Engineer: The target is a Peptidase M15C domain-containing protein, or possibly one domain of it: MTRVEFTRKLVQLAMEMIQAGERFFFDYLKRSDEEQFRLFKKGRKQLPDGTWVIEDKSKVVTYIDGIHKKGKHQRGLAVDIYFVNEDGTLCWDRAKYEYWHKRWEELGGRPMISWDLVHFEG

The starting design is a 63-residue minibinder: MTIEEVAQRALDLLRTGSISDPDDLDRLLRAIGAYNPGADPDDPAERLEALAEVMRVVEKFEQ

Co-folded model of the target and the binder:
Amino acid sequence: MTRVEFTRKLVQLAMEMIQAGERFFFDYLKRSDEEQFRLFKKGRKQLPDGTWVIEDKSKVVTYIDGIHKKGKHQRGLAVDIYFVNEDGTLCWDRAKYEYWHKRWEELGGRPMISWDLVHFEG
Amino acid sequence: MTIEEVAQRALDLLRTGSISDPDDLDRLLRAIGAYNPGADPDDPAERLEALAEVMRVVEKFEQ
């Protein structure tokens, strides 16, 4: 799926969710190279030759440096969608995520990742 | 106009392929992303501006 195709399908999904009365927001629709590199630096230090090595493995959050490798969020091919309850708390109703993921698949998106309900990718 | 009516008009235009310019699609996506209910009541002005932006794009193609 191209970036333009992903954007079109996501806009269509979002409008369907709005029409259905869903409360939701997007997060990490597109992450900048700089933000991805900032996350990559966590748990690492830079050696004198300029390479980055792991210093504290427990603080490592990503293996993608955002400069030489790019994730789907950086390429504009993934988005996190959080559903929200009427009281303003985050909604973790798996059935709601499954319903919209099924609709997303019908639009041409990839299937739901069972341990990452919020992640929609093209 | 209601949010449901705005969404239906946008869906009709998307279904017919009338909205195809990447810049217009990005504008819609950004406006939808700014339409955030949050954990507490959102700033109503920001949500109204997001809805107005969606309508600006829709009206461009409904002339």

How does it sit?

Analyst: All structures and outcomes here are computed predictions, untested by experiment. The binder's first two helices lie along a helix of the target. From helix 1, I3, A7, A10, L11 and L14 cover the target's V11, M15, E16, I18 and Q19, and Q8 hydrogen bonds to that Q19. From helix 2, P22, L25, L28 and L29 follow the target's V4, R8 and V11, while I32 nestles among its A14, M15, I18, F24 and F26. The binder's next loop meets target R23 and F25. This design is our initial parent sequence.

Engineer: What does N36Q do?

Analyst: Predicted affinity increases, and the mutant becomes the parent sequence. The longer amide in this loop trades contact with target F25 for F24. Elsewhere, binder R15 gains a salt bridge with target E16, though it also nears the like-charged target R103. Either new contact might help.

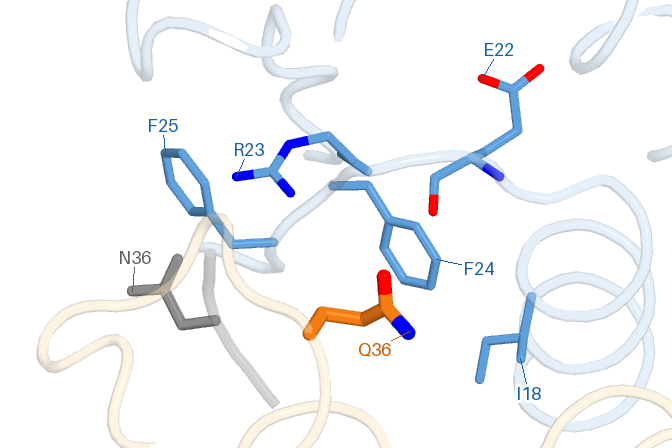
N36Q beside target I18, E22, R23, F24 and F25, with the old side chain gray, the new one orange and target residues blue. In every panel, a dashed line is a polar contact in that particular model; the text goes by what most predictions agree on, which may be fewer bonds.

Engineer: What about P22E+D26S+G33A+A39K?

Analyst: The predicted effect is positive, and all four carry forward. In helix 2, position 22 still meets target V4, and 26 still grazes target T7. A33 reaches target Y28, where glycine had no steady contact, while K39 gives up alanine's faint touch on target F24 and F25. Alanine generally steadies a helix better than glycine, but no substitution can be credited alone.

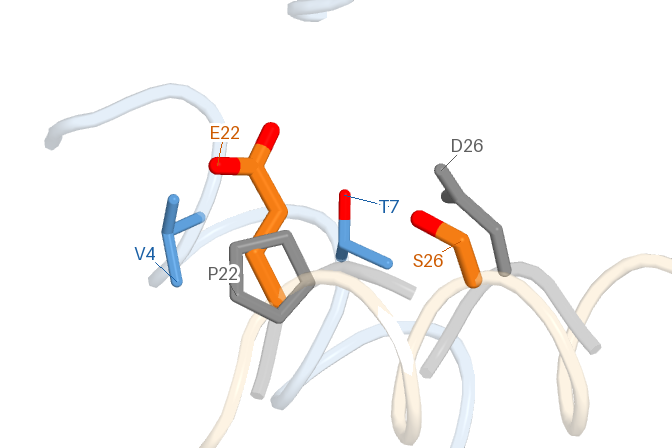
P22E and D26S near target V4 and T7.

Engineer: And F61V?

Analyst: Predicted affinity is essentially unchanged, so the parent sequence stays. This helix 3 position has no lasting contact with the target as either residue, which probably explains the indifference.

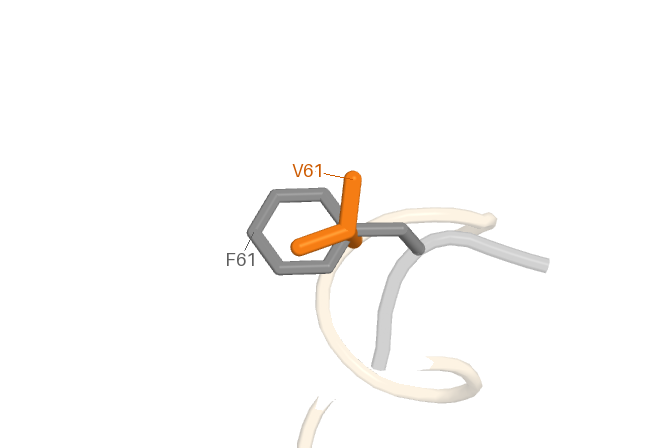
F61V, with no target residue near enough to draw.

Engineer: How does L25H fare?

Analyst: It is expected to be a far weaker binder, with no reliable placement on the target. L25 in helix 2 rests against target R8, whose long hydrocarbon stem can suit leucine. A polar, rigid ring may fit there poorly.

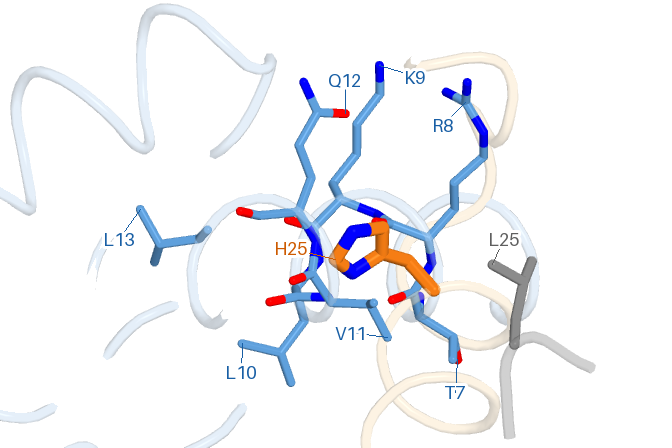
L25H overlaid on the parent pose, beside target residues T7 through L13.

Engineer: What happens with L14I+L29I+Q36R+P37A?

Analyst: Predicted affinity decreases sharply, and the docking becomes uncertain. In the parent sequence, L14 contacts target V11 and Q12 and makes a backbone hydrogen bond to target R8, while L29 spans the target's T7, L10, V11, F26 and Y28. Q36 and P37 only skim the target loop around F24. Isoleucine branches next to the backbone and may crowd those helix contacts, but the loop changes could also matter.

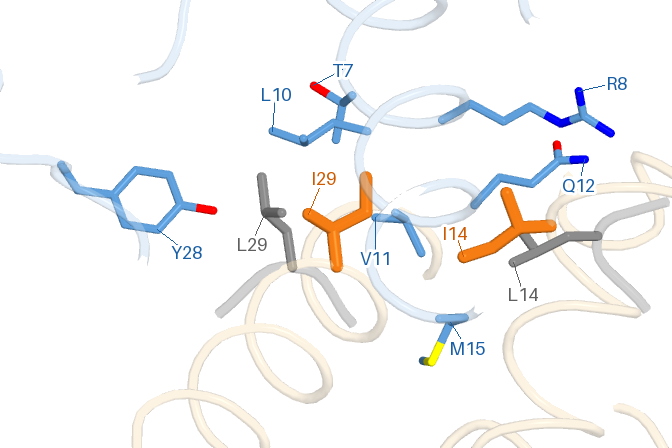
L29I and L14I overlaid on the parent pose, near target T7, R8, V11 and Y28.

Engineer: And I3M+G17W+Q36M?

Analyst: The predicted effect is strongly negative, and no dependable pose emerges. I3 leans on target I18, while G17 and Q36 lightly touch target R8 and F24, respectively. Tryptophan could strain a loop that relies on glycine's flexibility, though its effect isn't isolated.

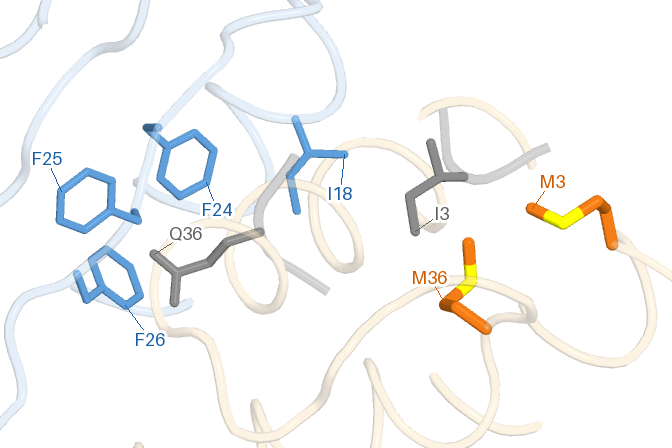
Q36M and I3M overlaid on the parent pose, with target I18, F24, F25 and F26.

Engineer: What does I3L+A7K+Q8K+L14A give?

Analyst: A much weaker binder is expected, without a settled pose. All four change helix 1's contact face. Lysine puts bulk and charge where A7 meets the target's nonpolar M15 and I18, and alanine removes most of the leucine lying over target V11 and Q12. The contacts of I3 with target I18 and Q8 with target Q19 are also at stake, so the cause is unresolved.

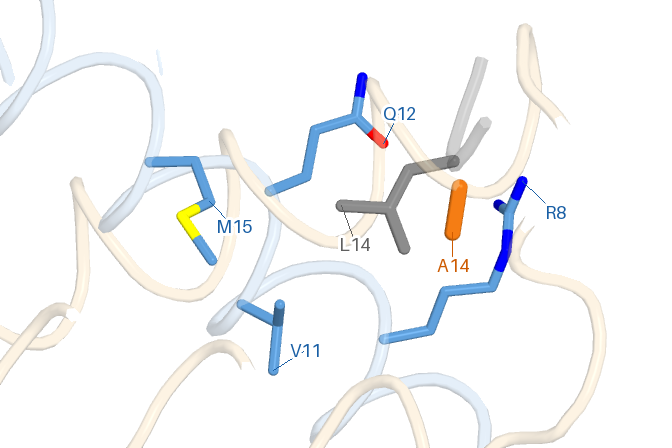
L14A overlaid on the parent pose, facing target R8, V11, Q12 and M15.

Engineer: How about A7G+R15Q+L28V+G38Y?

Analyst: Predicted affinity decreases steeply, and the binder's position is unclear. The substitutions trim the side chains facing target M15 and I18 at position 7 and target V11 at 28, and remove the charge that pairs with target E16. Tyrosine also replaces G38, whose backbone hydrogen bonds to the backbone of target F24. Any of these could contribute.

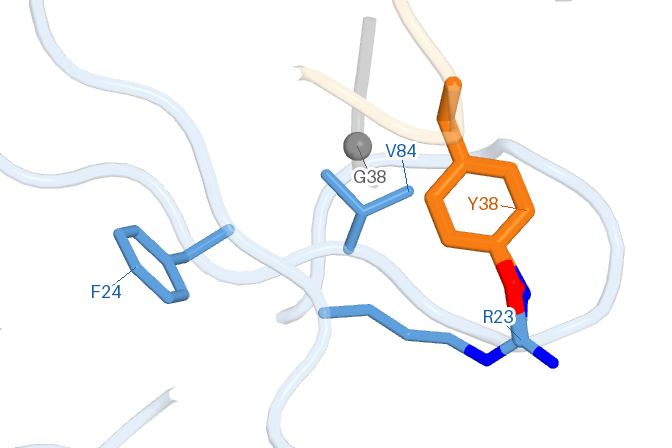
G38Y near target R23, F24 and V84.

Engineer: What about A10G alone?

Analyst: The predicted effect is strongly negative. A10's methyl group in helix 1 sits against target M15, which glycine hardly reaches. Binder L28 picks up contact with that methionine, but I32 loses target F24 and R15 loses its salt bridge. Poorer nonpolar contact and a floppier helix are both plausible causes.

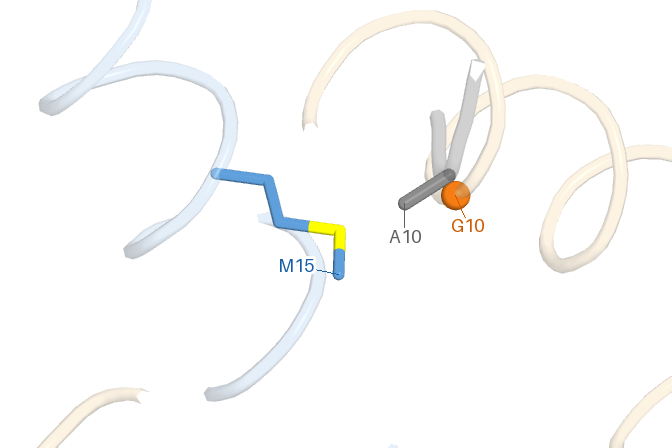
A10G opposite target M15.

Engineer: And A7P+Q8A+R15F+E22V?

Analyst: This mutant is expected to be a far weaker binder, and it lacks a trustworthy pose. Proline at 7 would likely distort helix 1 right over target M15 and I18. The side chains bonding to target Q19 and E16 go too, and the one meeting target V4 changes, so proline is only a suspect.

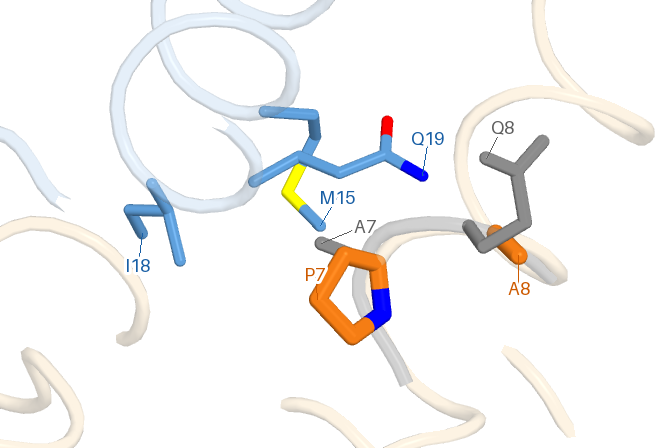
A7P and Q8A alongside target M15, I18 and Q19.

Engineer: What does Q36I do?

Analyst: Predicted affinity decreases greatly, with no convincing docking. In the current parent sequence Q36 only brushes target F24, so its contacts don't explain the size of the loss. The loop may prefer an amide, such as asparagine or glutamine, to a branched hydrophobic residue.

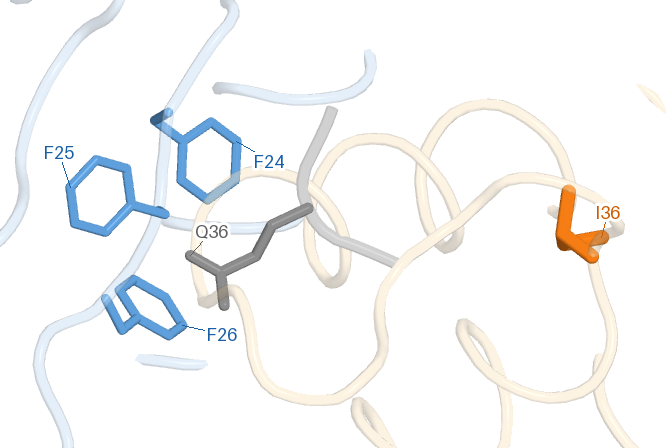
Q36I overlaid on the parent pose, near target F24, F25 and F26.

Engineer: How does I32R turn out?

Analyst: The predicted effect is severely negative, leaving the pose undetermined. I32 in helix 2 fills a hydrophobic pocket formed by the target's V11, A14, M15, I18, F24 and F26. Arginine would presumably bury a long, charged side chain there with no partner.

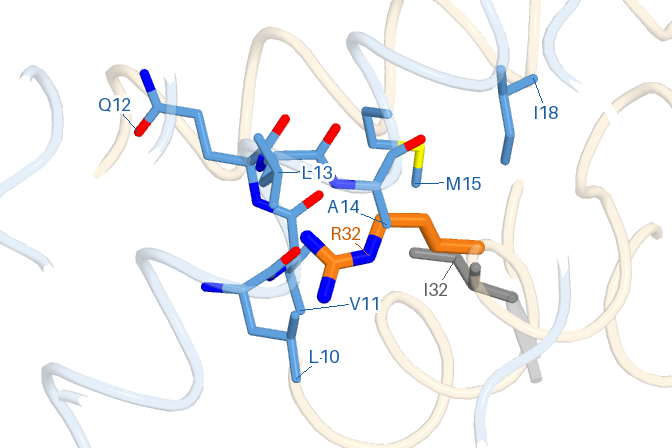
I32R overlaid on the parent pose, among target residues including V11, A14, M15 and I18.

Engineer: And I19L?

Analyst: It is expected to be a weaker binder. Both side chains in this loop only graze target R8. Binder E22 gains a salt bridge with target R3, while binder R15 loses its own with target E16. The loop may be shifting its neighbors, but these contacts give no clear cause.

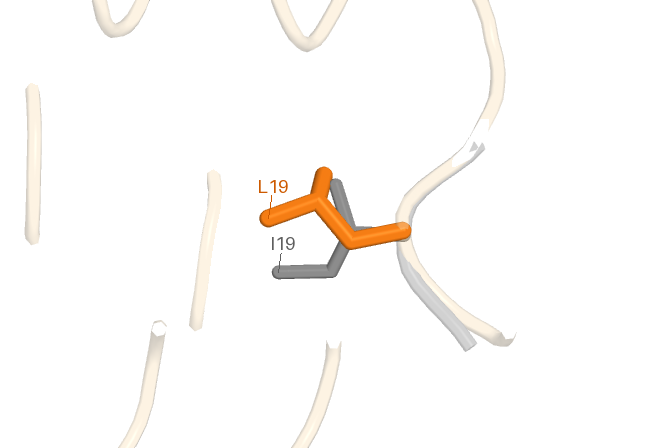
I19L, with no target residue close enough to show.

Engineer: What about I32Q?

Analyst: Predicted affinity decreases drastically, and no pose is well supported. Glutamine is neutral, yet like arginine it is unsuited to the pocket beside target M15 and F26. That suggests the site needs a nonpolar side chain, and avoiding charge is not enough.

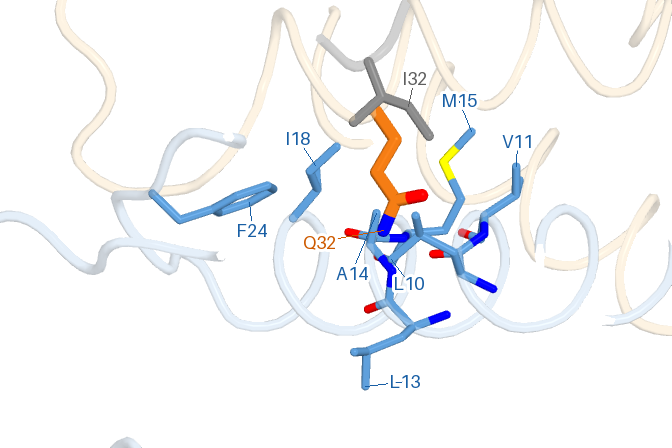
I32Q overlaid on the parent pose, with target residues including V11, A14, M15, I18 and F24.

Engineer: What happens with A10V+D23E+L29A?

Analyst: A stronger binder is expected, and this becomes the parent sequence. V10 keeps the contact with target M15 using a larger nonpolar group, and position 23 stays clear of the target. Of leucine's broad contacts, A29 retains only target Y28. However, binder S26 now hydrogen bonds to that tyrosine, R30 rests against it, and L25 reaches target T7. The smaller residue may let helix 2 settle differently, though none of the three is isolated. Binder R15's salt bridge disappears, so it seems dispensable.

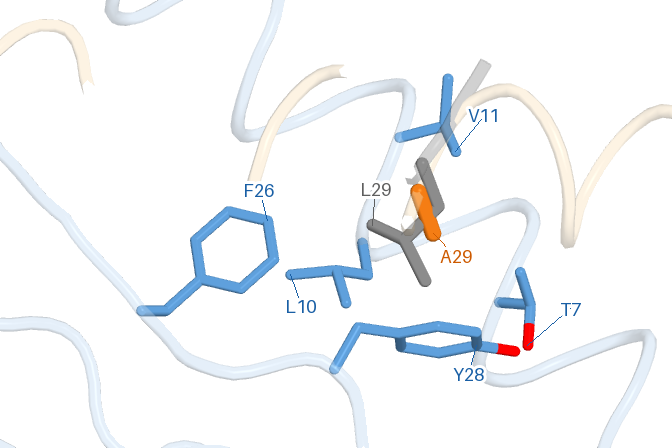
L29A facing target T7, L10, V11, F26 and Y28.

Engineer: And E4D+L14M+A29S?

Analyst: The predicted effect is strongly negative. D4 skims target I18 and Q19 as glutamate did, and M14 keeps leucine's contacts with target R8, V11 and Q12. S29 loses target Y28 and only brushes the target's T7, V11 and F26. Binder S26 and R30 also lose Y28, and A33 loses target F26. A polar serine may unsettle this patch, but the other substitutions could share the blame.

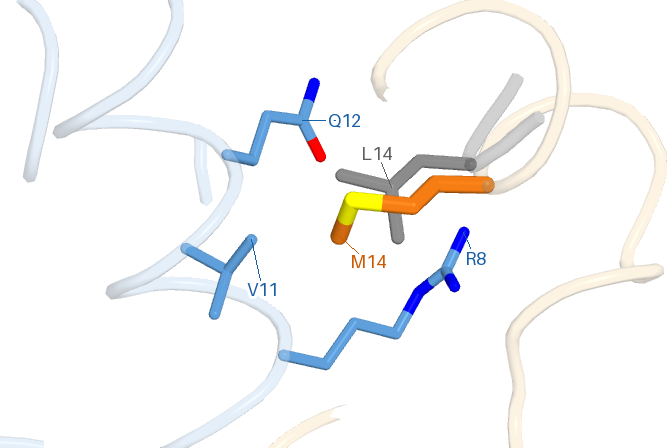
L14M against target R8, V11 and Q12.

Engineer: What does G38M do?

Analyst: Predicted affinity decreases. Methionine reaches target G88, but the backbone hydrogen bond to target F24 is gone. Binder P37 loses target I18 while gaining R23, and K39 loses target F25. Glycine probably allows a loop shape that brings the two backbones together.

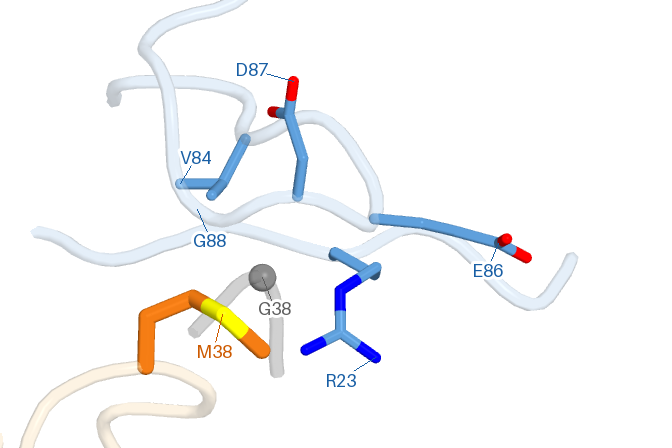
G38M with the parent binder overlaid on the new pose, near target R23, V84, E86, D87 and G88.

Engineer: How about Q8R?

Analyst: The predicted effect is neutral, and the parent sequence is kept. Q8 in helix 1 hydrogen bonds to target Q19, whereas arginine makes only glancing contact. That bond apparently contributes little.

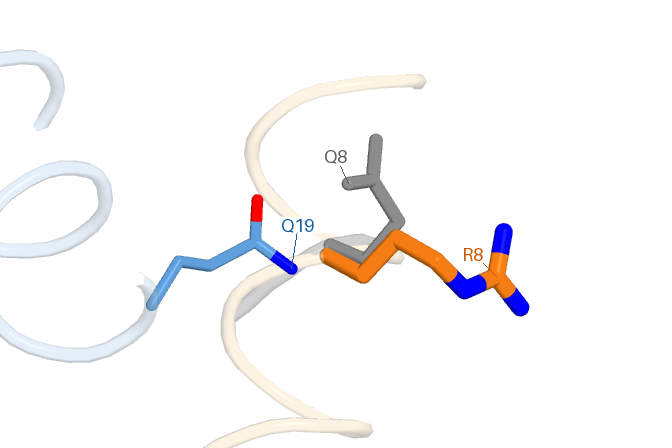
Q8R next to target Q19.

Engineer: And A7K+R15V+L25V+R30Q?

Analyst: It is expected to be a much weaker binder, with no credible pose. Lysine again replaces the small residue facing target M15 and I18. Valine shortens the side chain at 25 that meets target T7 and R8, and glutamine replaces the arginine lying on target Y28. R15 only grazes target R8 here. Crowding and lost contact could both be involved.

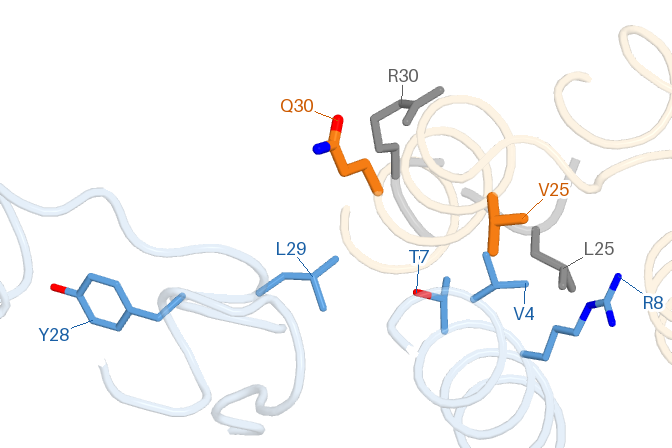
L25V and R30Q near target V4, T7, R8, Y28 and L29.

Engineer: Which design is best overall?

Analyst: The one carrying A10V+P22E+D23E+D26S+L29A+G33A+N36Q+A39K. It is expected to be a far stronger binder than the starting design, and its interface is predicted with confidence.

Its sequence is: MTIEEVAQRVLDLLRTGSISDEEDLSRLARAIAAYQPGKDPDDPAERLEALAEVMRVVEKFEQ

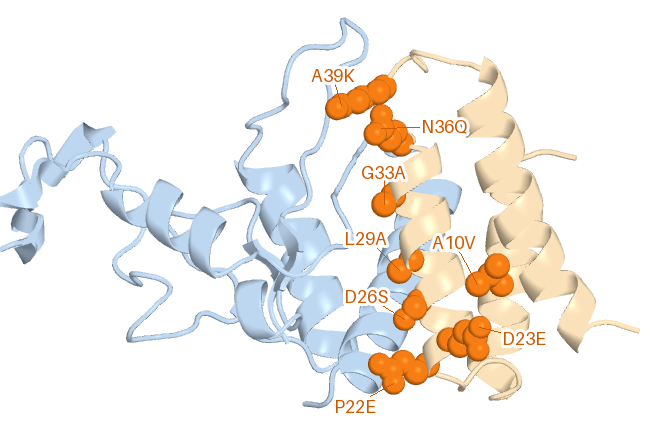
The final complex, with the target pale blue, the binder pale orange and side chains that differ from the start as orange spheres.

Engineer: So what does this target want from a binder?

Analyst: The predictions favor nonpolar coverage of the target's V11, M15 and I18 and the neighboring F24 and F26. On the binder, that means isoleucine at 32 in the pocket, alanine or valine at 10 against target M15, and leucine at 25 along target T7 and R8. Binder I3, A7, L11, L14 and L28 complete the face, though none is varied alone.

Around target Y28, the favored arrangement has a small A29, with S26 supplying a hydrogen bond and R30 lying against the tyrosine. In the binder's loops, the predictions favor isoleucine at 19, glutamine at 36, and glycine at 38 for the backbone bond to target F24.

They argue against polar or charged residues at binder position 32, histidine at 25, glycine at 10, isoleucine at 36 and bulk at 38. Lysine, glycine and proline at 7 are suspect, but only appear in combinations. Positions 8 and 61 tolerate the substitutions tried, and the salt bridge to target E16 appears optional.